Biochemist: The target is a 2Fe-2S iron-sulfur cluster binding domain-containing protein from a Hyphomicrobiaceae bacterium: MTERRDGADHGADDASEDDTFELELVWSDVVLTVPAGRSALDVLAAAGVAIEAGCGHGSCGTCATEFVEGEVIHRDTCLSVADREHEFCPCISRGRGRIILPL

The starting nanobody, numbered sequentially, is: QVQLVESGGGLVQAGGSLRLSCAASGFTVSDGIMYWYRQAPGKEREWVAAILPGRDSARYADSVKGRFTISRDNAKNTVYLQMNSLKPEDTAVYYCNVGLKGGRYSSDEYWGQGTQVTVSA

In silico complex, binder last:
């Protein structure tokens, strides 16, 4: 019983990136899946939702996007603590479970 | 024409309570994402709370969680912010806002005039 799936194995796909999560677009009535290895920004773009990407790695804040509900794993370096309570950077930040967006 | 009118602010001692009202016209409050923001002197406007359309699901800034409650009264087309256990740090102008379907974005377009809340030590 080693460590959890991280341990020894292959855990790259599921453990450290236990990253598959969902985006619910409230006005479009669509739920999108963001799989490991893809950003929320890329998934949104593929679904026809264009968000200005800016720097692409969370330092400029250009991609910052509102979320209304859900647990976000913030990986940006540009949003204040207060802003992170209702915005995230879909270029690098991820969610746990389902994140609800006003899109 | 979407219009939001905040009221209910005032001067209150720390530990006290106030209920803010946001009377809406031009849309039905249950169809929008309804927000409260606040702005203290010399600071940027800060998100306080949001409530999703068509449901009672609400979210709060950590600084107010457990003390403030957002709610809707569909019959009066009005949104409330019940503020309990007020602190001097809650002193600000409080603004109601709405996000509607079809809006490019968002909350910046439909602001009310705000209502002043002052909490004395």

Nothing here is measured; all structures and binding effects are computed predictions.

Binder Arg55 forms a salt bridge with target Glu24, and Leu100 grazes target Trp27. Does R55F with L100V improve binding?

Structural biologist: No, predicted binding is far worse. No reliable pose emerges, but phenylalanine cannot keep that salt bridge, which may contribute.

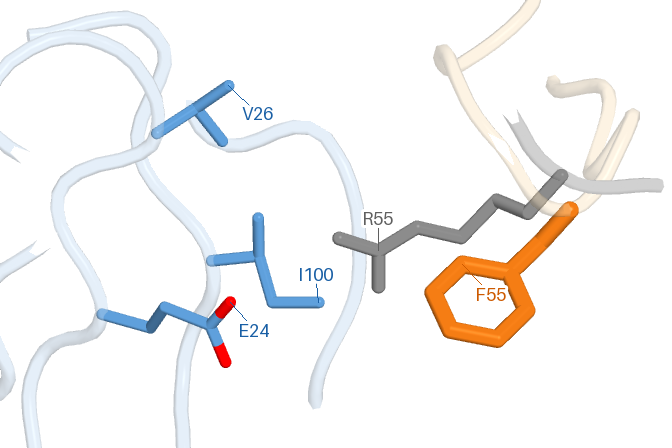
R55F near target Glu24, Val26 and Ile100, with the old side chain gray, the new orange and target residues blue. The close-ups each come from a single predicted structure, whose polar contacts are dashed; some don't hold up in repeat predictions, and the text doesn't count them.

Biochemist: Binder Leu100 brushes target Trp27, and Lys101 rests against that ring. How does L100E with K101L alter recognition?

Structural biologist: Predicted recognition worsens sharply. The binder's placement is uncertain; adding a carboxylate while removing a positive charge probably suits this acidic surface poorly.

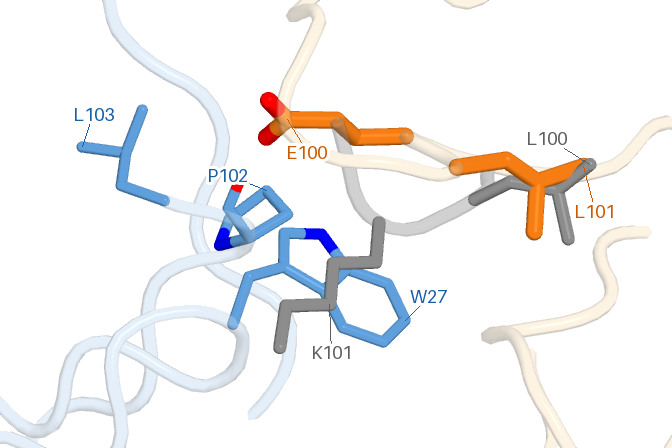
L100E and K101L overlaid on the incumbent's pose, near target Trp27, Pro102 and Leu103.

Biochemist: I'm considering ordering G99Y with K101Y. Both old residues meet target Trp27, the glycine only faintly. Is binding better or worse?

Structural biologist: Much worse, as modelled, with no dependable pose. Two added rings might crowd the tryptophan.

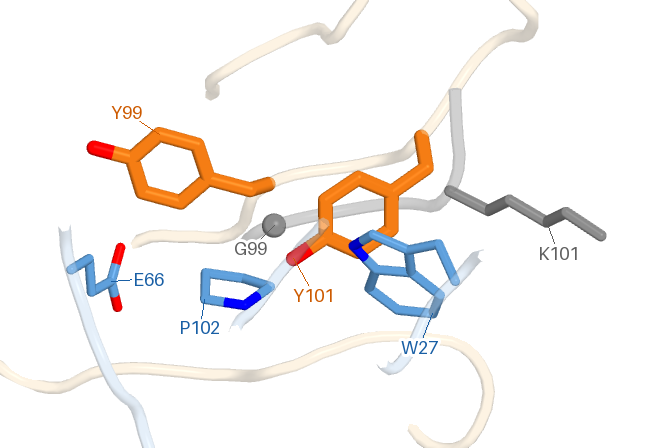
G99Y and K101Y overlaid on the incumbent's pose, near target Trp27, Glu66 and Pro102.

Biochemist: Binder Arg59 contacts target Phe67 and hydrogen-bonds to the Glu85 backbone, while Gly99 hardly reaches target Trp27. Does R59N with G99I bind more tightly or more loosely?

Structural biologist: More tightly in the prediction, so it becomes the incumbent. Asn59 hydrogen-bonds to target Glu69 and the Val68 backbone, Ile99 sits against target Pro102, and binder Tyr105 gains contact with target Gly48. Either the new polar pairing or the added nonpolar contact could be responsible.

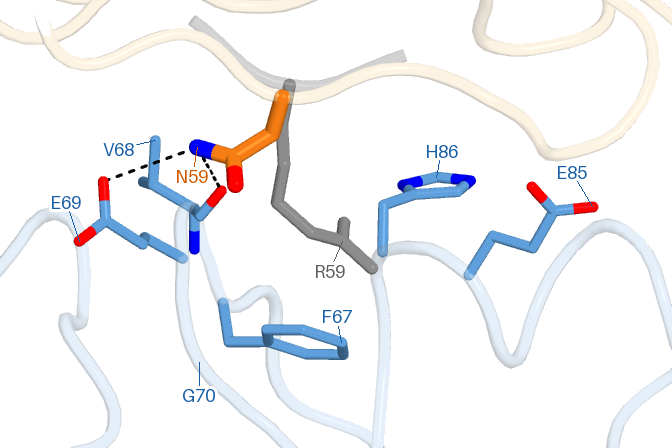
R59N among target Phe67, Val68, Glu69 and Glu85.

Biochemist: Binder Leu52 nestles against target Val68, Glu69 and Ile100, and Asn59 has those new hydrogen bonds. Does L52F with N59F improve binding?

Structural biologist: No, computed binding falls steeply, and no trustworthy pose remains. A phenylalanine side chain cannot replace asparagine's hydrogen bonds and may be too bulky at 52.

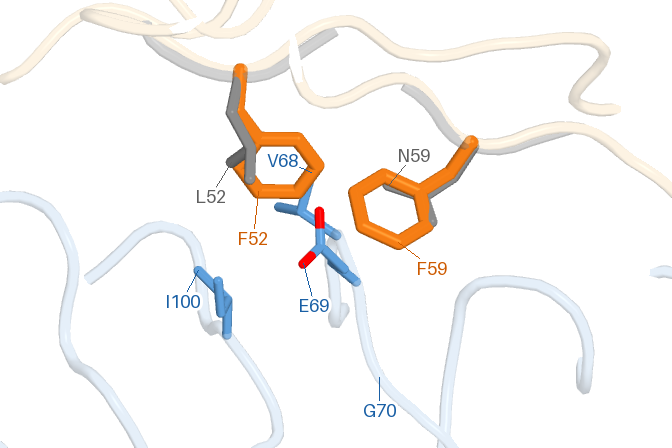
L52F and N59F overlaid on the incumbent's pose, near target Val68, Glu69 and Ile100.

Biochemist: Binder Ala50 skims target Val68, and Ser107 skims target Trp27 and Pro102. How does A50Y with S107Y alter recognition?

Structural biologist: It is predicted to worsen greatly. Without a settled pose the reason is a guess, but light contact need not mean room for a ring.

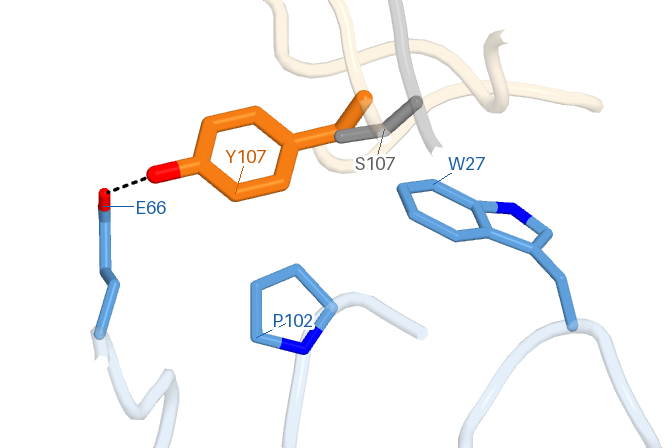
S107Y near target Trp27, Glu66 and Pro102.

Biochemist: Suppose I order R55L with N59K, replacing the salt bridge to target Glu24 and the asparagine bonded to target Val68 and Glu69. Better or worse?

Structural biologist: Expect far worse binding. The new contacts are unresolved. Both designs that remove Arg55 fare badly, suggesting its salt bridge matters, though neither isolates it.

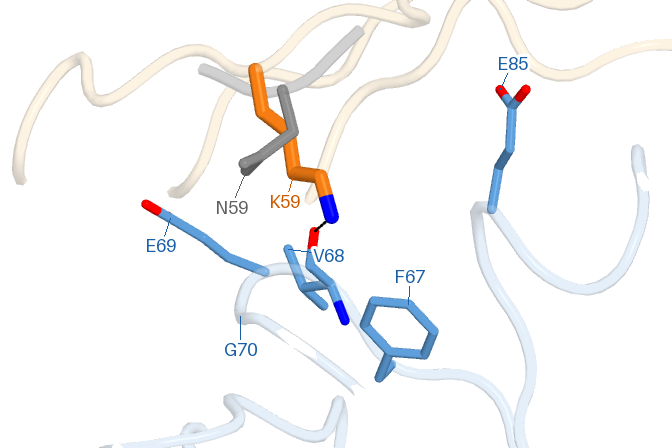
N59K near target Val68, Glu69 and Glu85.

Biochemist: Binder Asn59 still bonds to target Val68 and Glu69, and Ile99 touches target Pro102. With N59R and I99K, is binding tighter or looser?

Structural biologist: Tighter, as modelled, making this the incumbent. Arg59 hydrogen-bonds to the backbones of target Val68 and Glu85. Lys99 keeps the proline contact and adds a salt bridge to target Glu66, while binder Ser107 gains hydrogen bonds to target Trp27 and the Pro102 backbone. Lysine seems to suit both neighbours, offering a hydrocarbon stem to the proline and a positive tip to the glutamate.

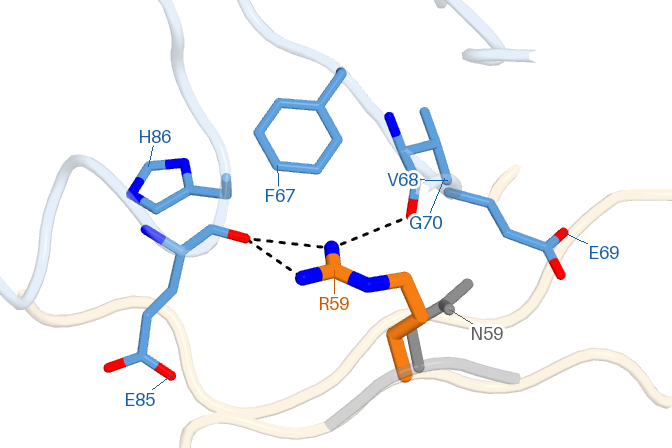
N59R among target Phe67, Val68, Glu69 and Glu85.

Biochemist: Binder Lys101 leans on target Trp27, and Tyr105 on target Leu25, Gly48 and Val49. Does K101L with Y105I improve binding?

Structural biologist: No, predicted binding is much weaker, with no clear docking. Losing a positive charge or a broad aromatic face could each hurt.

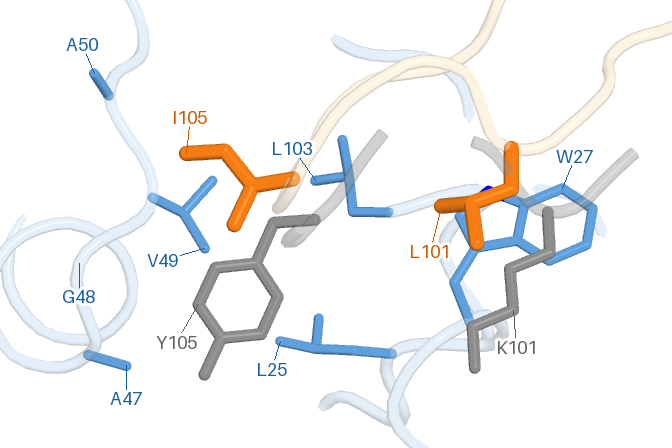
K101L and Y105I near target Leu25, Trp27, Gly48 and Val49.

Biochemist: How does L52Y with S107K alter recognition? The leucine touches target Val68, Glu69 and Ile100; the serine bonds to target Trp27 and Pro102.

Structural biologist: Modelled recognition deteriorates badly, leaving the pose in doubt. Tyrosine may overfill the leucine's space, and lysine is probably too long to reproduce serine's bonds.

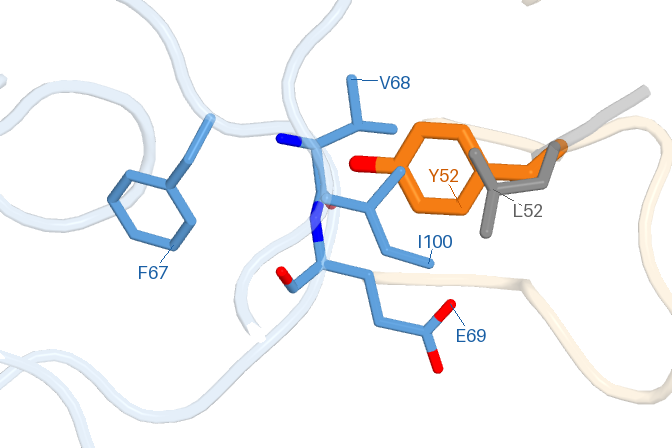
L52Y overlaid on the incumbent's pose, near target Val68, Glu69 and Ile100.

Biochemist: Binder Gly32 grazes target Trp27, and Ser106 grazes target Trp27, Pro102 and Leu103. If I order G32I with S106Y, is binding better or worse?

Structural biologist: Far worse, by prediction. There are no reliable contacts to explain it, although added bulk could distort the binder's loops.

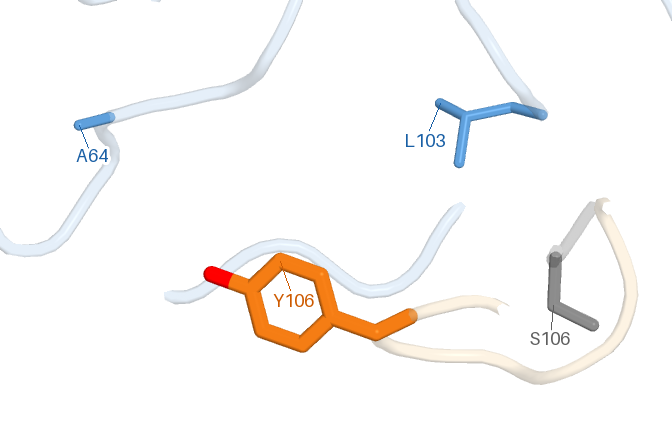
S106Y overlaid on the incumbent's pose, near target Ala64 and Leu103.

Biochemist: S106F with S107V replaces the loosely engaged Ser106 and the serine bonded to target Trp27 and Pro102. Does it bind more tightly or more loosely?

Structural biologist: Much more loosely, as computed. Phe106 finds no lasting contact, and Val107 touches target Trp27 without hydrogen bonding. Binder Pro53 loses target Trp27, and Lys99 loses target Pro102. The hydroxyl at 107 may help seat the surrounding interface.

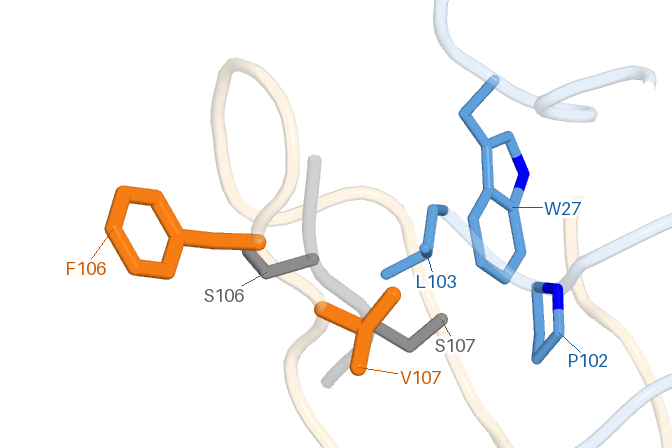
S106F and S107V near target Trp27, Pro102 and Leu103.

Biochemist: Does L52V with S107V improve binding? It replaces that same hydrogen-bonding serine and the leucine spanning target Val68, Glu69 and Ile100.

Structural biologist: No, predicted binding drops heavily. Val52 reaches only target Val68, and binder Arg59 loses its bond to that residue's backbone. Val107 again merely touches target Trp27, and binder Pro53 and Lys99 lose the same contacts as before. That repetition points toward S107V, though it never appears alone.

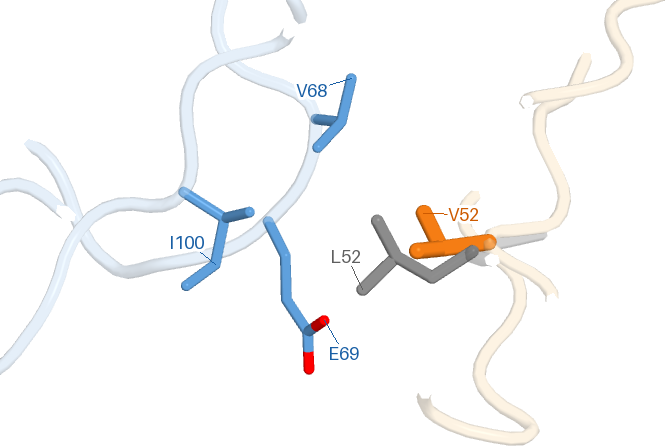
L52V near target Val68, Glu69 and Ile100.

Biochemist: Binder Gly32 lightly meets target Trp27, while Lys101 lies against it. How does G32L with K101A alter recognition?

Structural biologist: Predicted recognition is far poorer, with no convincing pose. Every design replacing Lys101 has suffered, so its long, charged side chain may matter, but another edit always accompanies the change.

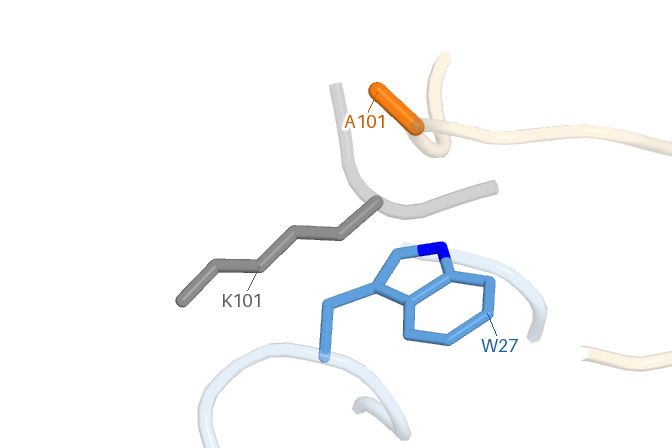
K101A overlaid on the incumbent's pose, beside target Trp27.

Biochemist: I'm weighing R59Y with Y105W. The arginine contacts target Phe67 and Glu69 and bonds to the Val68 and Glu85 backbones; the tyrosine covers target Leu25, Gly48 and Val49. Better or worse?

Structural biologist: Much worse in the model. Tyr59 rests on target Glu69 and Ile100 without those backbone bonds. Trp105 bonds to the target Gly48 backbone and touches target Val49 and Ala50. Binder Ile33 and Pro53 gain target Val26, but binder Tyr35 loses target Glu66, and binder Trp47 loses target Glu85. The binder appears to shift, and its new contacts may not repay the lost ones.

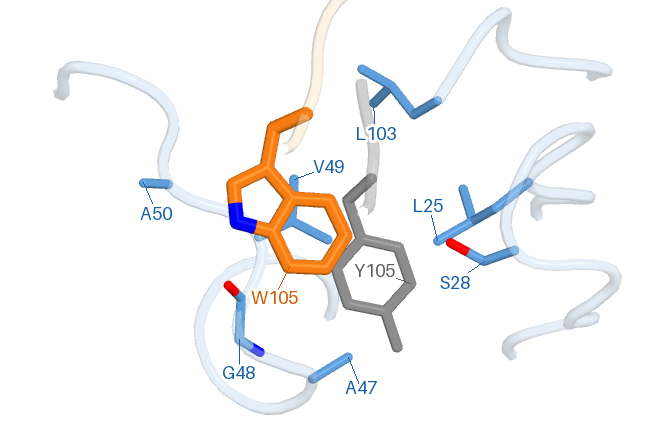
Y105W near target Leu25, Gly48, Val49 and Ala50.

Biochemist: Binder Tyr35 touches and hydrogen-bonds to target Glu66, and Leu52 fits against target Val68, Glu69 and Ile100. Does Y35R with L52F bind more tightly or more loosely?

Structural biologist: It is expected to bind far more loosely, and its placement is unclear. Arginine might pair with glutamate, but could also repel binder Lys99, and a ring at 52 again accompanies a poor result.

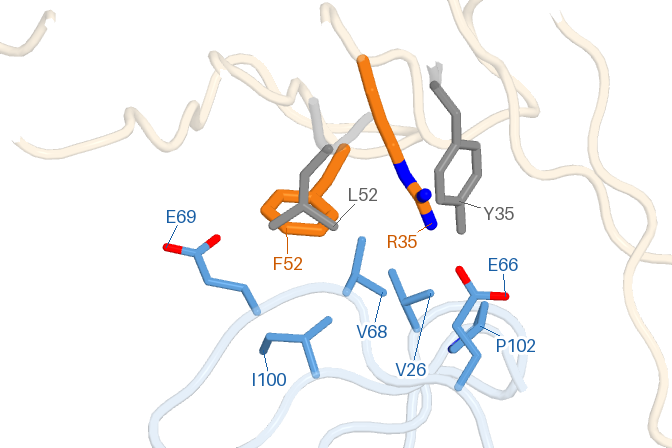
Y35R and L52F near target Glu66, Val68, Glu69 and Ile100.

Biochemist: Which design is best overall?

Structural biologist: The incumbent produced by N59R and I99K: QVQLVESGGGLVQAGGSLRLSCAASGFTVSDGIMYWYRQAPGKEREWVAAILPGRDSARYADSVKGRFTISRDNAKNTVYLQMNSLKPEDTAVYYCNVKLKGGRYSSDEYWGQGTQVTVSA

Position 59 is back to arginine, so the only net edit is G99K. That change alone makes predicted binding far better than at the start, with moderate confidence in the interface.

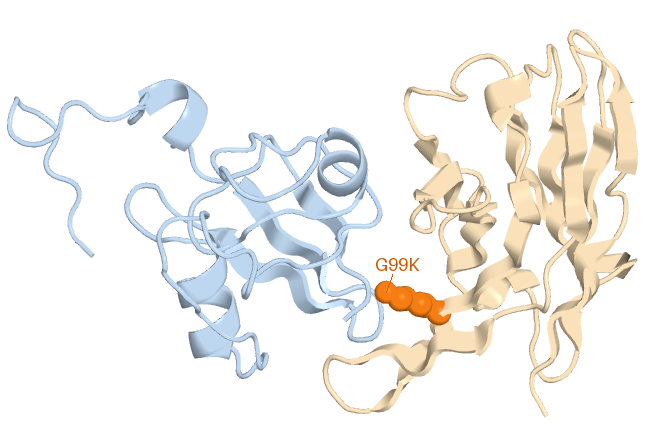
The final complex, with the target pale blue, the binder pale orange and the G99K side chain as orange spheres.

Biochemist: What does this target want from a binder?

Structural biologist: The predictions favor well-placed positive charges and hydrogen-bond donors around a closely fitted nonpolar patch. The clearest case is binder Lys99, reaching target Glu66 and Pro102. They also favor keeping binder Arg55 for target Glu24, Tyr35 for target Glu66, Arg59 for the target backbone, and a small hydroxyl side chain at 107.

For packing, they favor leucine at 52, lysine at 101 against target Trp27, and tyrosine at 105. Binder Ile33, Trp47, Pro53, Ser57 and Asp62 also make contacts but are never varied.

They argue against rings at 52, extra bulk at 32, 50, 106 or 107, and trading away positive charge. Because those edits come in pairs, each individual warning remains an inference.